# Nanobody edits at the interface with a bacterial DUF488 domain-containing protein

The target is a bacterial DUF488 domain-containing protein.

Target sequence: MKTSYYFSNRIREHGLNLVAVSNSYPRHLPWLKEARQYRKLCPGWSLVKGYKKHNISWPNYLEIYHEDILDKLDPETVYSDLGDNAIILCWEKPGKLCHRRLIADWLYDHLRIRVNEL

Starting nanobody, numbered sequentially along the chain: QVQLQESGGGLVQAGGSLRLSCTASGRTKYIKTMGWFRQAPGKEREFVATVNWRQGITDYADSVKGRFTISRDNAKNTVYLQMNSLKPEDTAVYYCAASFYLFYRAPEYFAYWGQGTQVTVSS

Here is the predicted structure of the unmutated complex.
Amino acid sequence: MKTSYYFSNRIREHGLNLVAVSNSYPRHLPWLKEARQYRKLCPGWSLVKGYKKHNISWPNYLEIYHEDILDKLDPETVYSDLGDNAIILCWEKPGKLCHRRLIADWLYDHLRIRVNEL
Amino acid sequence: QVQLQESGGGLVQAGGSLRLSCTASGRTKYIKTMGWFRQAPGKEREFVATVNWRQGITDYADSVKGRFTISRDNAKNTVYLQMNSLKPEDTAVYYCAASFYLFYRAPEYFAYWGQGTQVTVSS
Repeated sequence: MKTSYYFSNRIREHGLNLVAVSNSYPRHLPWLKEARQYRKLCPGWSLVKGYKKHNISWPNYLEIYHEDILDKLDPETVYSDLGDNAIILCWEKPGKLCHRRLIADWLYDHLRIRVNEL
Repeated sequence: QVQLQESGGGLVQAGGSLRLSCTASGRTKYIKTMGWFRQAPGKEREFVATVNWRQGITDYADSVKGRFTISRDNAKNTVYLQMNSLKPEDTAVYYCAASFYLFYRAPEYFAYWGQGTQVTVSS
């Protein structure tokens, strides 16, 4: 299992298990045609809007995401739903702060599964 | 919000020891890593050491390995930095930092910072 972002050159092969965890993604891109959205890990719309409007700080965004999303999920069920070969995707480039890395650390906390960024 | 309070800084002779403490208060439930950075005059803030809150995994800068030991007391929401065999080049302001992430050294991954405590090592 890995994390990446929608515009990575490393996710453009056929037959990859690509999983979007954002509320929207660029479905028009050829390599994302067979990607699926995993809604259980998508942030709430009001949370994303509040962050974009600068009403919510990045630390508060991560805290709210953890509390509202991750704390309510069973890590073993999420891992089974995604599959071991999943590549979890969102918008931000590597080195930018993103909830995909919070998901990765959450899986390590509970299942001891290391989920690296491509 | 999380507040970090450092203590234990001071003046010490080369070869001496100091123990720094940092207590976290506020909304600490989702903090996964705590650690220490330092900044000498005219230099950039550098990574010193971290410990993962749940896993207890430690990480050290090469310059402090074997001399510094980071530890945690989860009941007190406190991390400690035991600094032994101190050198004049260890002189800096030491900052406690806390992260929502497990495995990063770069300062931008740390959401919360203490005000810093001065460590001065005289020859």

All structures and effects described here are computed predictions, and none comes from measurement.

## CDR1 and the acidic helix

Trial 1 applies K29T+Y30L+R54S to the starting binder. K29 forms a salt bridge with target D71, Y30 hydrogen-bonds to D71 and lies along E63, H66 and E67, and R54 grazes target D109 and H110. Predicted affinity is far lower, and the edits are dropped. No reliable complex emerges, possibly because both links to D71 are removed, although no edit is isolated.

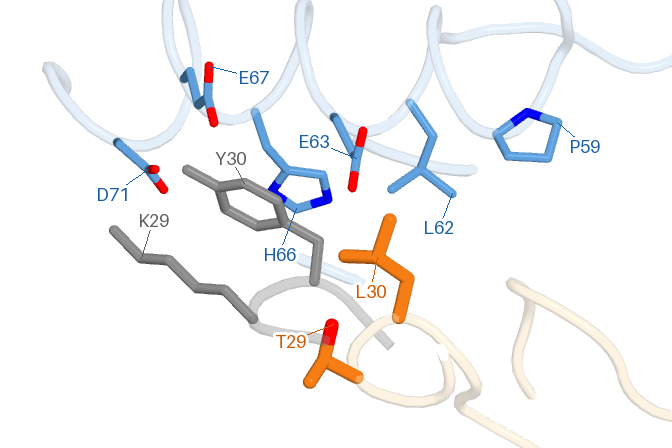
Y30L and K29T near target E63, H66, E67 and D71, with old side chains gray, new ones orange and target residues blue. Dashes in these pictures mark polar contacts in a single prediction; some don't hold up in repeat predictions, and the text doesn't count them.

## CDR3 and the surface around target L62 and R101

Trial 2 makes Y104R in CDR3, replacing a tyrosine hydrogen-bonded to target R101. The edit is predicted to be beneficial and enters the working design. Binder K32 gains contact with target D105, but the new arginine sits near the like charge of R101, so its own contacts do not explain the gain.

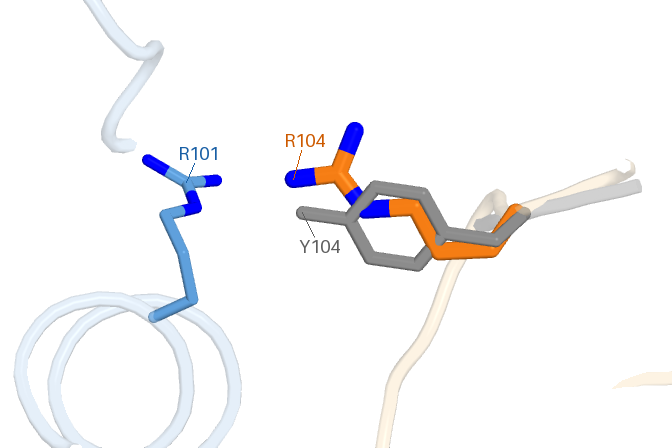
Y104R beside target R101.

Trial 3 combines R54H+F100L+F110R. Binder R54 rests on target D109, F100 covers target P59, L62 and E63, and F110 has no persistent partner. A large predicted loss rules out the set. The binder cannot be placed with confidence; losing the broad ring at position 100 is one plausible contributor.

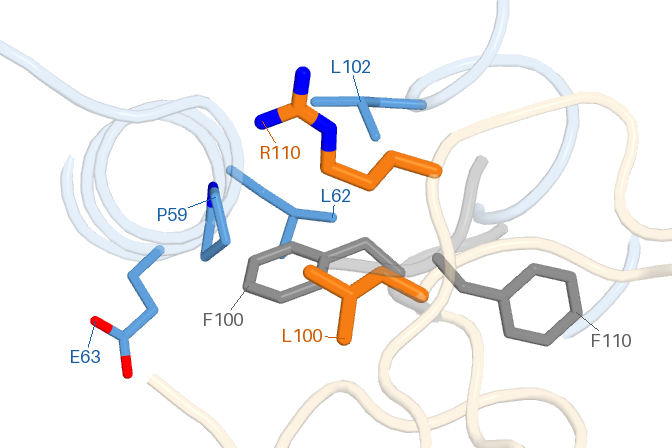
F100L and F110R with target P59, L62, E63 and L102.

Trial 4, Y101F+Y109W, alters two CDR3 tyrosines. Y101 sits among target L62, L97, R101 and L102, while Y109 touches only L97. Predicted affinity increases, and both edits are kept. Binder F101 retains the same neighbors, and W109 extends to target G95 and R101. Removing a hydroxyl may suit the leucine-rich site, and the larger indole may cover more surface, but their shares are unresolved.

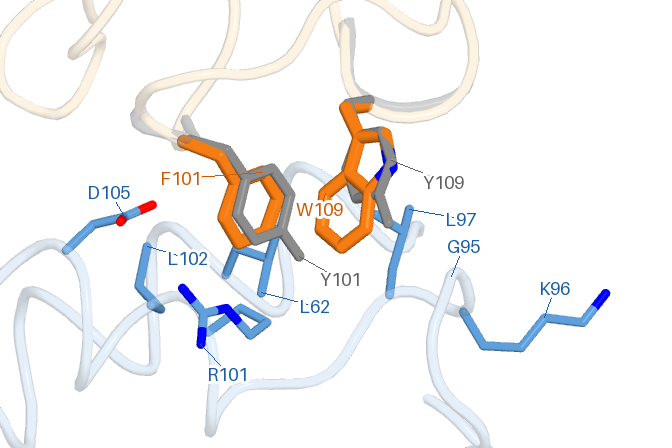
Y101F and Y109W around target L62, G95, L97, R101 and L102.

Trial 5 tests K32L+R104Y+W109Y. Binder K32 touches target D105 and pairs with D109, R104 lies near target R101, and W109 spans G95, L97 and R101. The combination is predicted to be neutral, so the working design stands. L32 touches D109 without a salt bridge, and the restored tyrosines resume their original contacts. New polar links, from binder R54 to target D109 and binder Y112 to target E63, may offset what is lost.

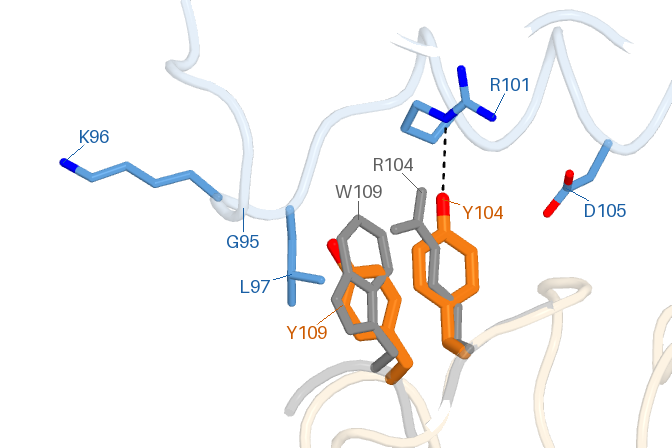
W109Y and R104Y near target G95, L97 and R101.

Trial 6 introduces R54S+F101L+Y112D. Binder R54 contacts target D109, F101 occupies the leucine-rich site, and Y112 leans on target P59. Predicted affinity decreases sharply, and none is retained. With no dependable pose, the cause is uncertain: leucine may underfill the site, or aspartate may be unwelcome near the acidic helix.

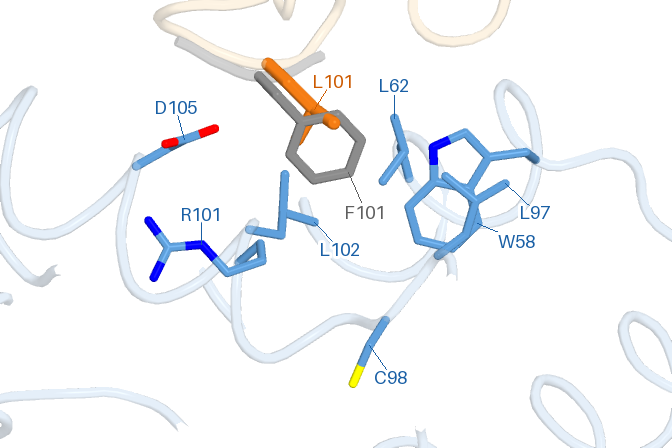
F101L among target L62, L97, R101 and L102.

## The CDR3 tip and target Y108

Trial 7 makes L102I+F103A. Binder L102 lies against target D105 and Y108, with a backbone hydrogen bond to D105, and F103 meets target Y108 and R114. The pair is predicted to be strongly deleterious and is discarded. I102 preserves the leucine's contacts, whereas A103 has no lasting ones, which points to the missing ring as the likelier cause.

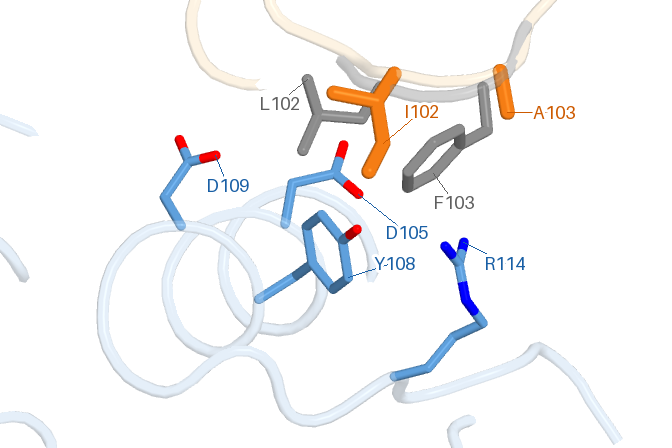
L102I and F103A beside target D105, Y108 and R114.

Trial 8, F103Y, adds a hydroxyl to the ring that contacts target Y108 and R114. Predicted affinity is much lower, so phenylalanine stays. Y103 keeps Y108 but loses R114, and binder Q55 also parts from Y108. The site appears sensitive to ring size or polarity, so aromatic character alone seems insufficient.

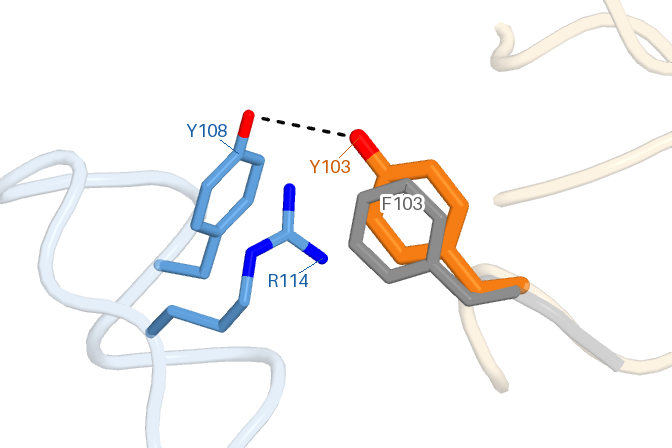
F103Y with target Y108 and R114.

Trial 9 pairs F101H+F103L, replacing the binder's rings in the leucine-rich site and against target Y108 and R114. The result is a large predicted loss, and neither edit is adopted. No clear binding mode remains. A polar imidazole may sit poorly among leucines, while L103 lacks a flat aromatic face.

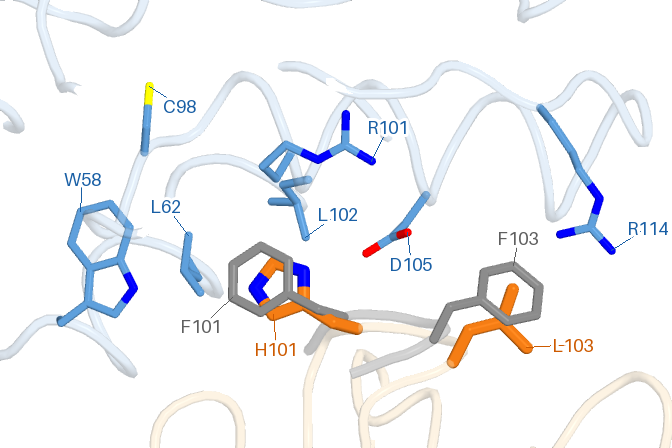
F101H and F103L with target L62, R101, L102 and R114.

In trial 10, K32R+F103H changes the binder lysine paired with target D109 and the ring against Y108 and R114. Predicted affinity is lower, and the working design is unchanged. R32 keeps the salt bridge and adds a hydrogen bond to target H66, but H103 makes no stable contact. The loss plausibly involves position 103, though arginine may also contribute.

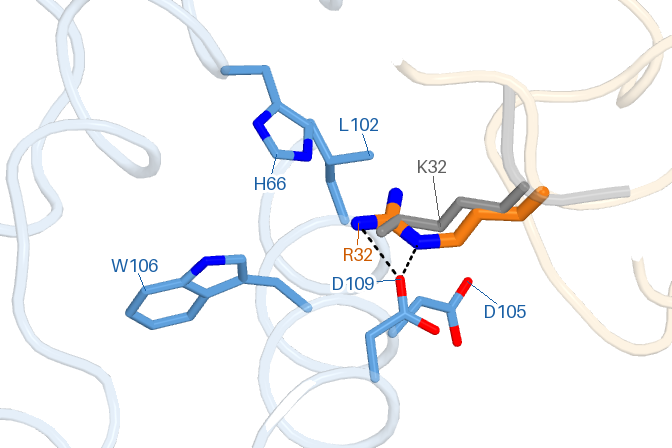
K32R near target H66, D105 and D109.

## The acidic helix and the flanks of CDR3

Trial 11 applies K29R+F110G. Binder K29 pairs with target D71, and F110 only brushes target W58. Predicted affinity falls steeply, and the pair is set aside. The complex is too uncertain to read contacts from. Arginine conserves the charge, so greater suspicion falls on glycine, which could loosen CDR3.

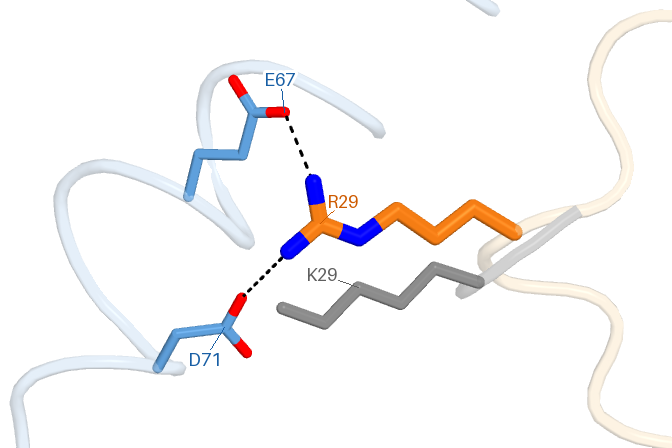
K29R beside target E67 and D71.

Trial 12 makes F100R, where the binder's ring covers target P59, L62 and E63. This edit is predicted to be highly deleterious and is not kept. No credible pose results. Although E63 offers an opposite charge, a flexible, charged side chain probably cannot replace a ring over proline and leucine.

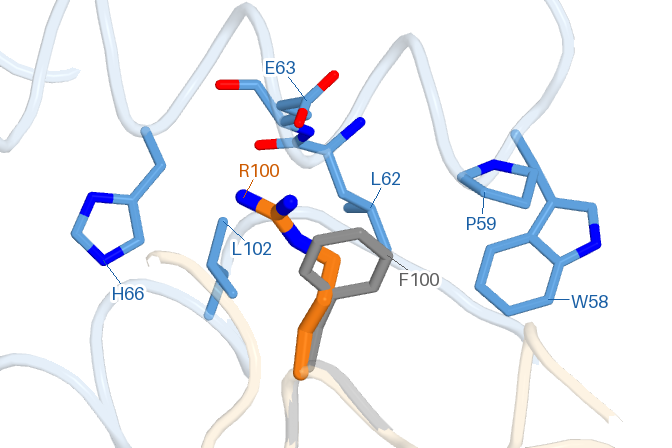
F100R, laid onto the earlier design's pose, near target P59, L62 and E63.

Trial 13 tests K29R alone, at the salt bridge to target D71. Predicted affinity is essentially unchanged, and lysine remains. R29 forms the same bridge, suggesting that either positive side chain serves. This also implicates F110G in the loss in trial 11.

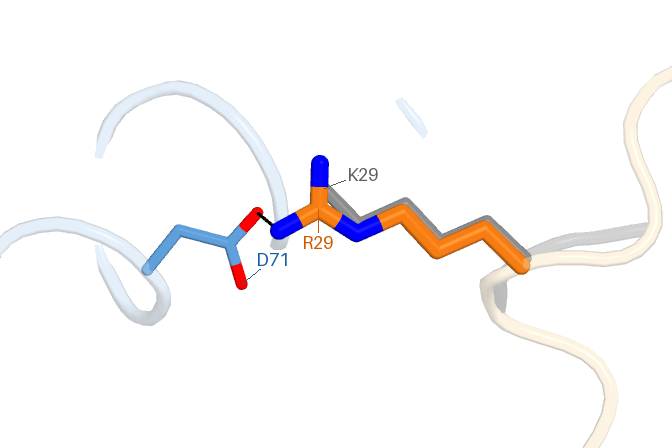
K29R with target D71.

Trial 14 combines R27N+F100S+A111V. Binder R27 forms salt bridges with target E63 and E67, F100 covers P59, L62 and E63, and A111 touches target W58 and P59. A large predicted loss excludes all three. V111 keeps its partners, but N27 trades the bridges for a hydrogen bond to E63, S100 reaches only L62, and binder F101 shifts from L62 to W58. Lost charge pairing and reduced nonpolar coverage may both matter.

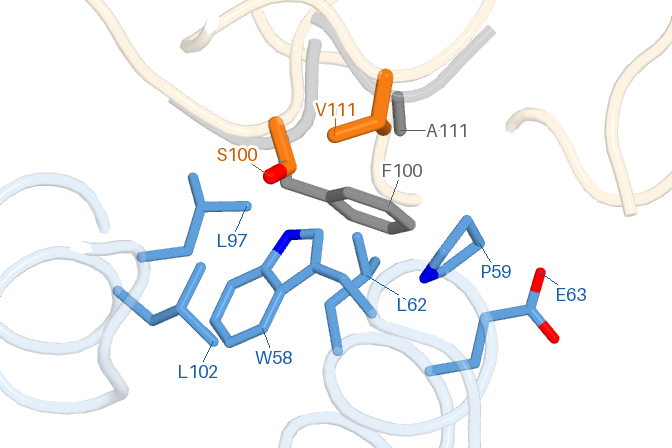
F100S and A111V near target W58, P59, L62 and E63.

Trial 15, F110V, shrinks a binder residue that only skims target W58. Predicted affinity decreases, so F110 is retained. V110 has no consistent target contact, and the direct contacts hardly explain the loss. Together with the glycine and arginine variants, it suggests that phenylalanine supports the shape of CDR3.

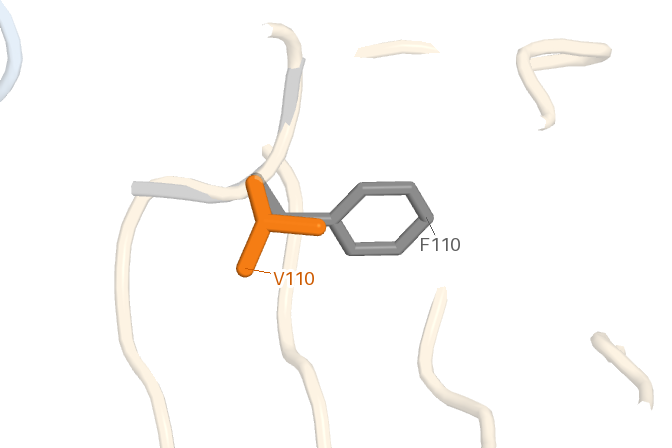
F110V, with no target residue near enough to be drawn.

## CDR2 and the surface around target Y108 and D109

Trial 16 introduces R54L+Q55H+F100Y. Binder R54 rests on target D109, Q55 touches target Y108 and R112 and hydrogen-bonds to D109, and F100 covers P59, L62 and E63. The set yields a predicted gain and joins the working design. L54 still contacts D109, H55 lies against Y108, D109 and R112 while bonding to the D109 backbone, and binder I57 now reaches Y108. Y100 keeps the ring contacts and adds a hydrogen bond to E63. Better CDR2 packing and the added hydroxyl could each help, but neither is isolated.

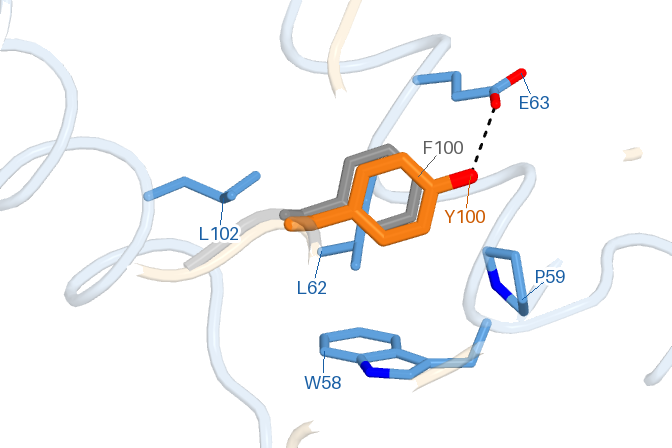
F100Y with target P59, L62 and E63.

Trial 17 makes F103L alone, again at target Y108 and R114. Predicted affinity is far lower, and the edit is rejected. L103 holds neither partner, so hydrophobicity without the phenyl ring's shape and reach appears inadequate.

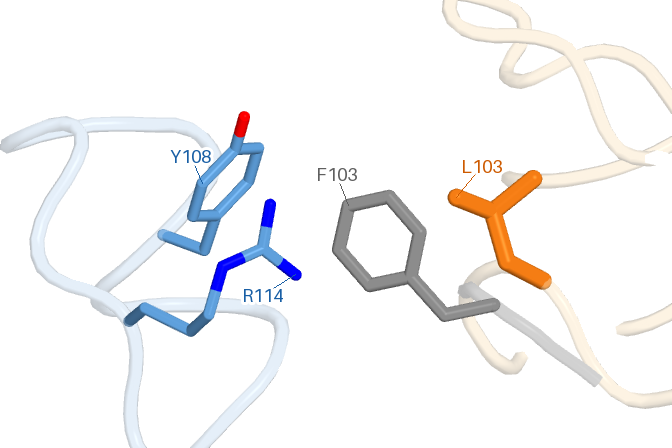
F103L beside target Y108 and R114.

Trial 18 tests K32R+I57F. Binder K32 touches target D105 and pairs with D109, while I57 contacts Y108. The pair is predicted to be deleterious and is not carried forward. R32 retains the bridge but loses D105, and F57 still meets Y108. Either larger side chain might fit less well; the contacts do not settle which.

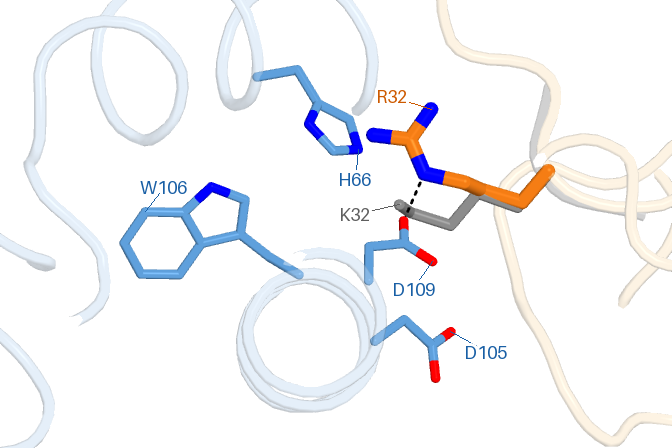
K32R near target H66, D105 and D109.

## The interface as a whole

The best design is the working design from trial 16, carrying R54L+Q55H+F100Y+Y101F+Y104R+Y109W. Its predicted affinity is far higher than that of the starting nanobody, and its interface is modelled with confidence.

Final sequence: QVQLQESGGGLVQAGGSLRLSCTASGRTKYIKTMGWFRQAPGKEREFVATVNWLHGITDYADSVKGRFTISRDNAKNTVYLQMNSLKPEDTAVYYCAASYFLFRRAPEWFAYWGQGTQVTVSS

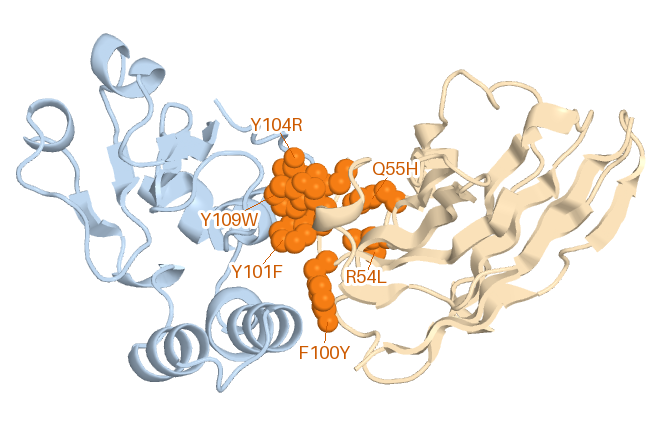
The final complex, with the target pale blue, the binder pale orange and side chains that differ from the start as orange spheres.

The predictions favor a binder with an aromatic CDR3 core. Position 100 suits a ring over target P59 and L62, with tyrosine also bonding to E63. Position 101 suits phenylalanine in the leucine-rich site, and position 103 appears to need phenylalanine against target Y108 and R114. Between them, binder L102 supplies a backbone hydrogen bond to target D105. Binder R104 is favored for reasons the contacts leave unclear, while W109 adds coverage without a demonstrated benefit of its own.

Around this core, binder R27, K29 and K32 pair with target E63, D71 and D109, respectively, and binder Y30 lies along the acidic helix. Position 29 accepts either lysine or arginine, and the bridge from position 32 may be replaceable. In CDR2, L54, H55 and I57 cover the surface around target Y108 and D109.

The predictions argue against nonaromatic residues at binder position 100, every tested replacement of F103, and shrinking F110 despite its minimal target contact. More tentatively, because these edits come only in combinations, they disfavor leucine or histidine at 101, arginine at 32, and removing the CDR1 links to target D71.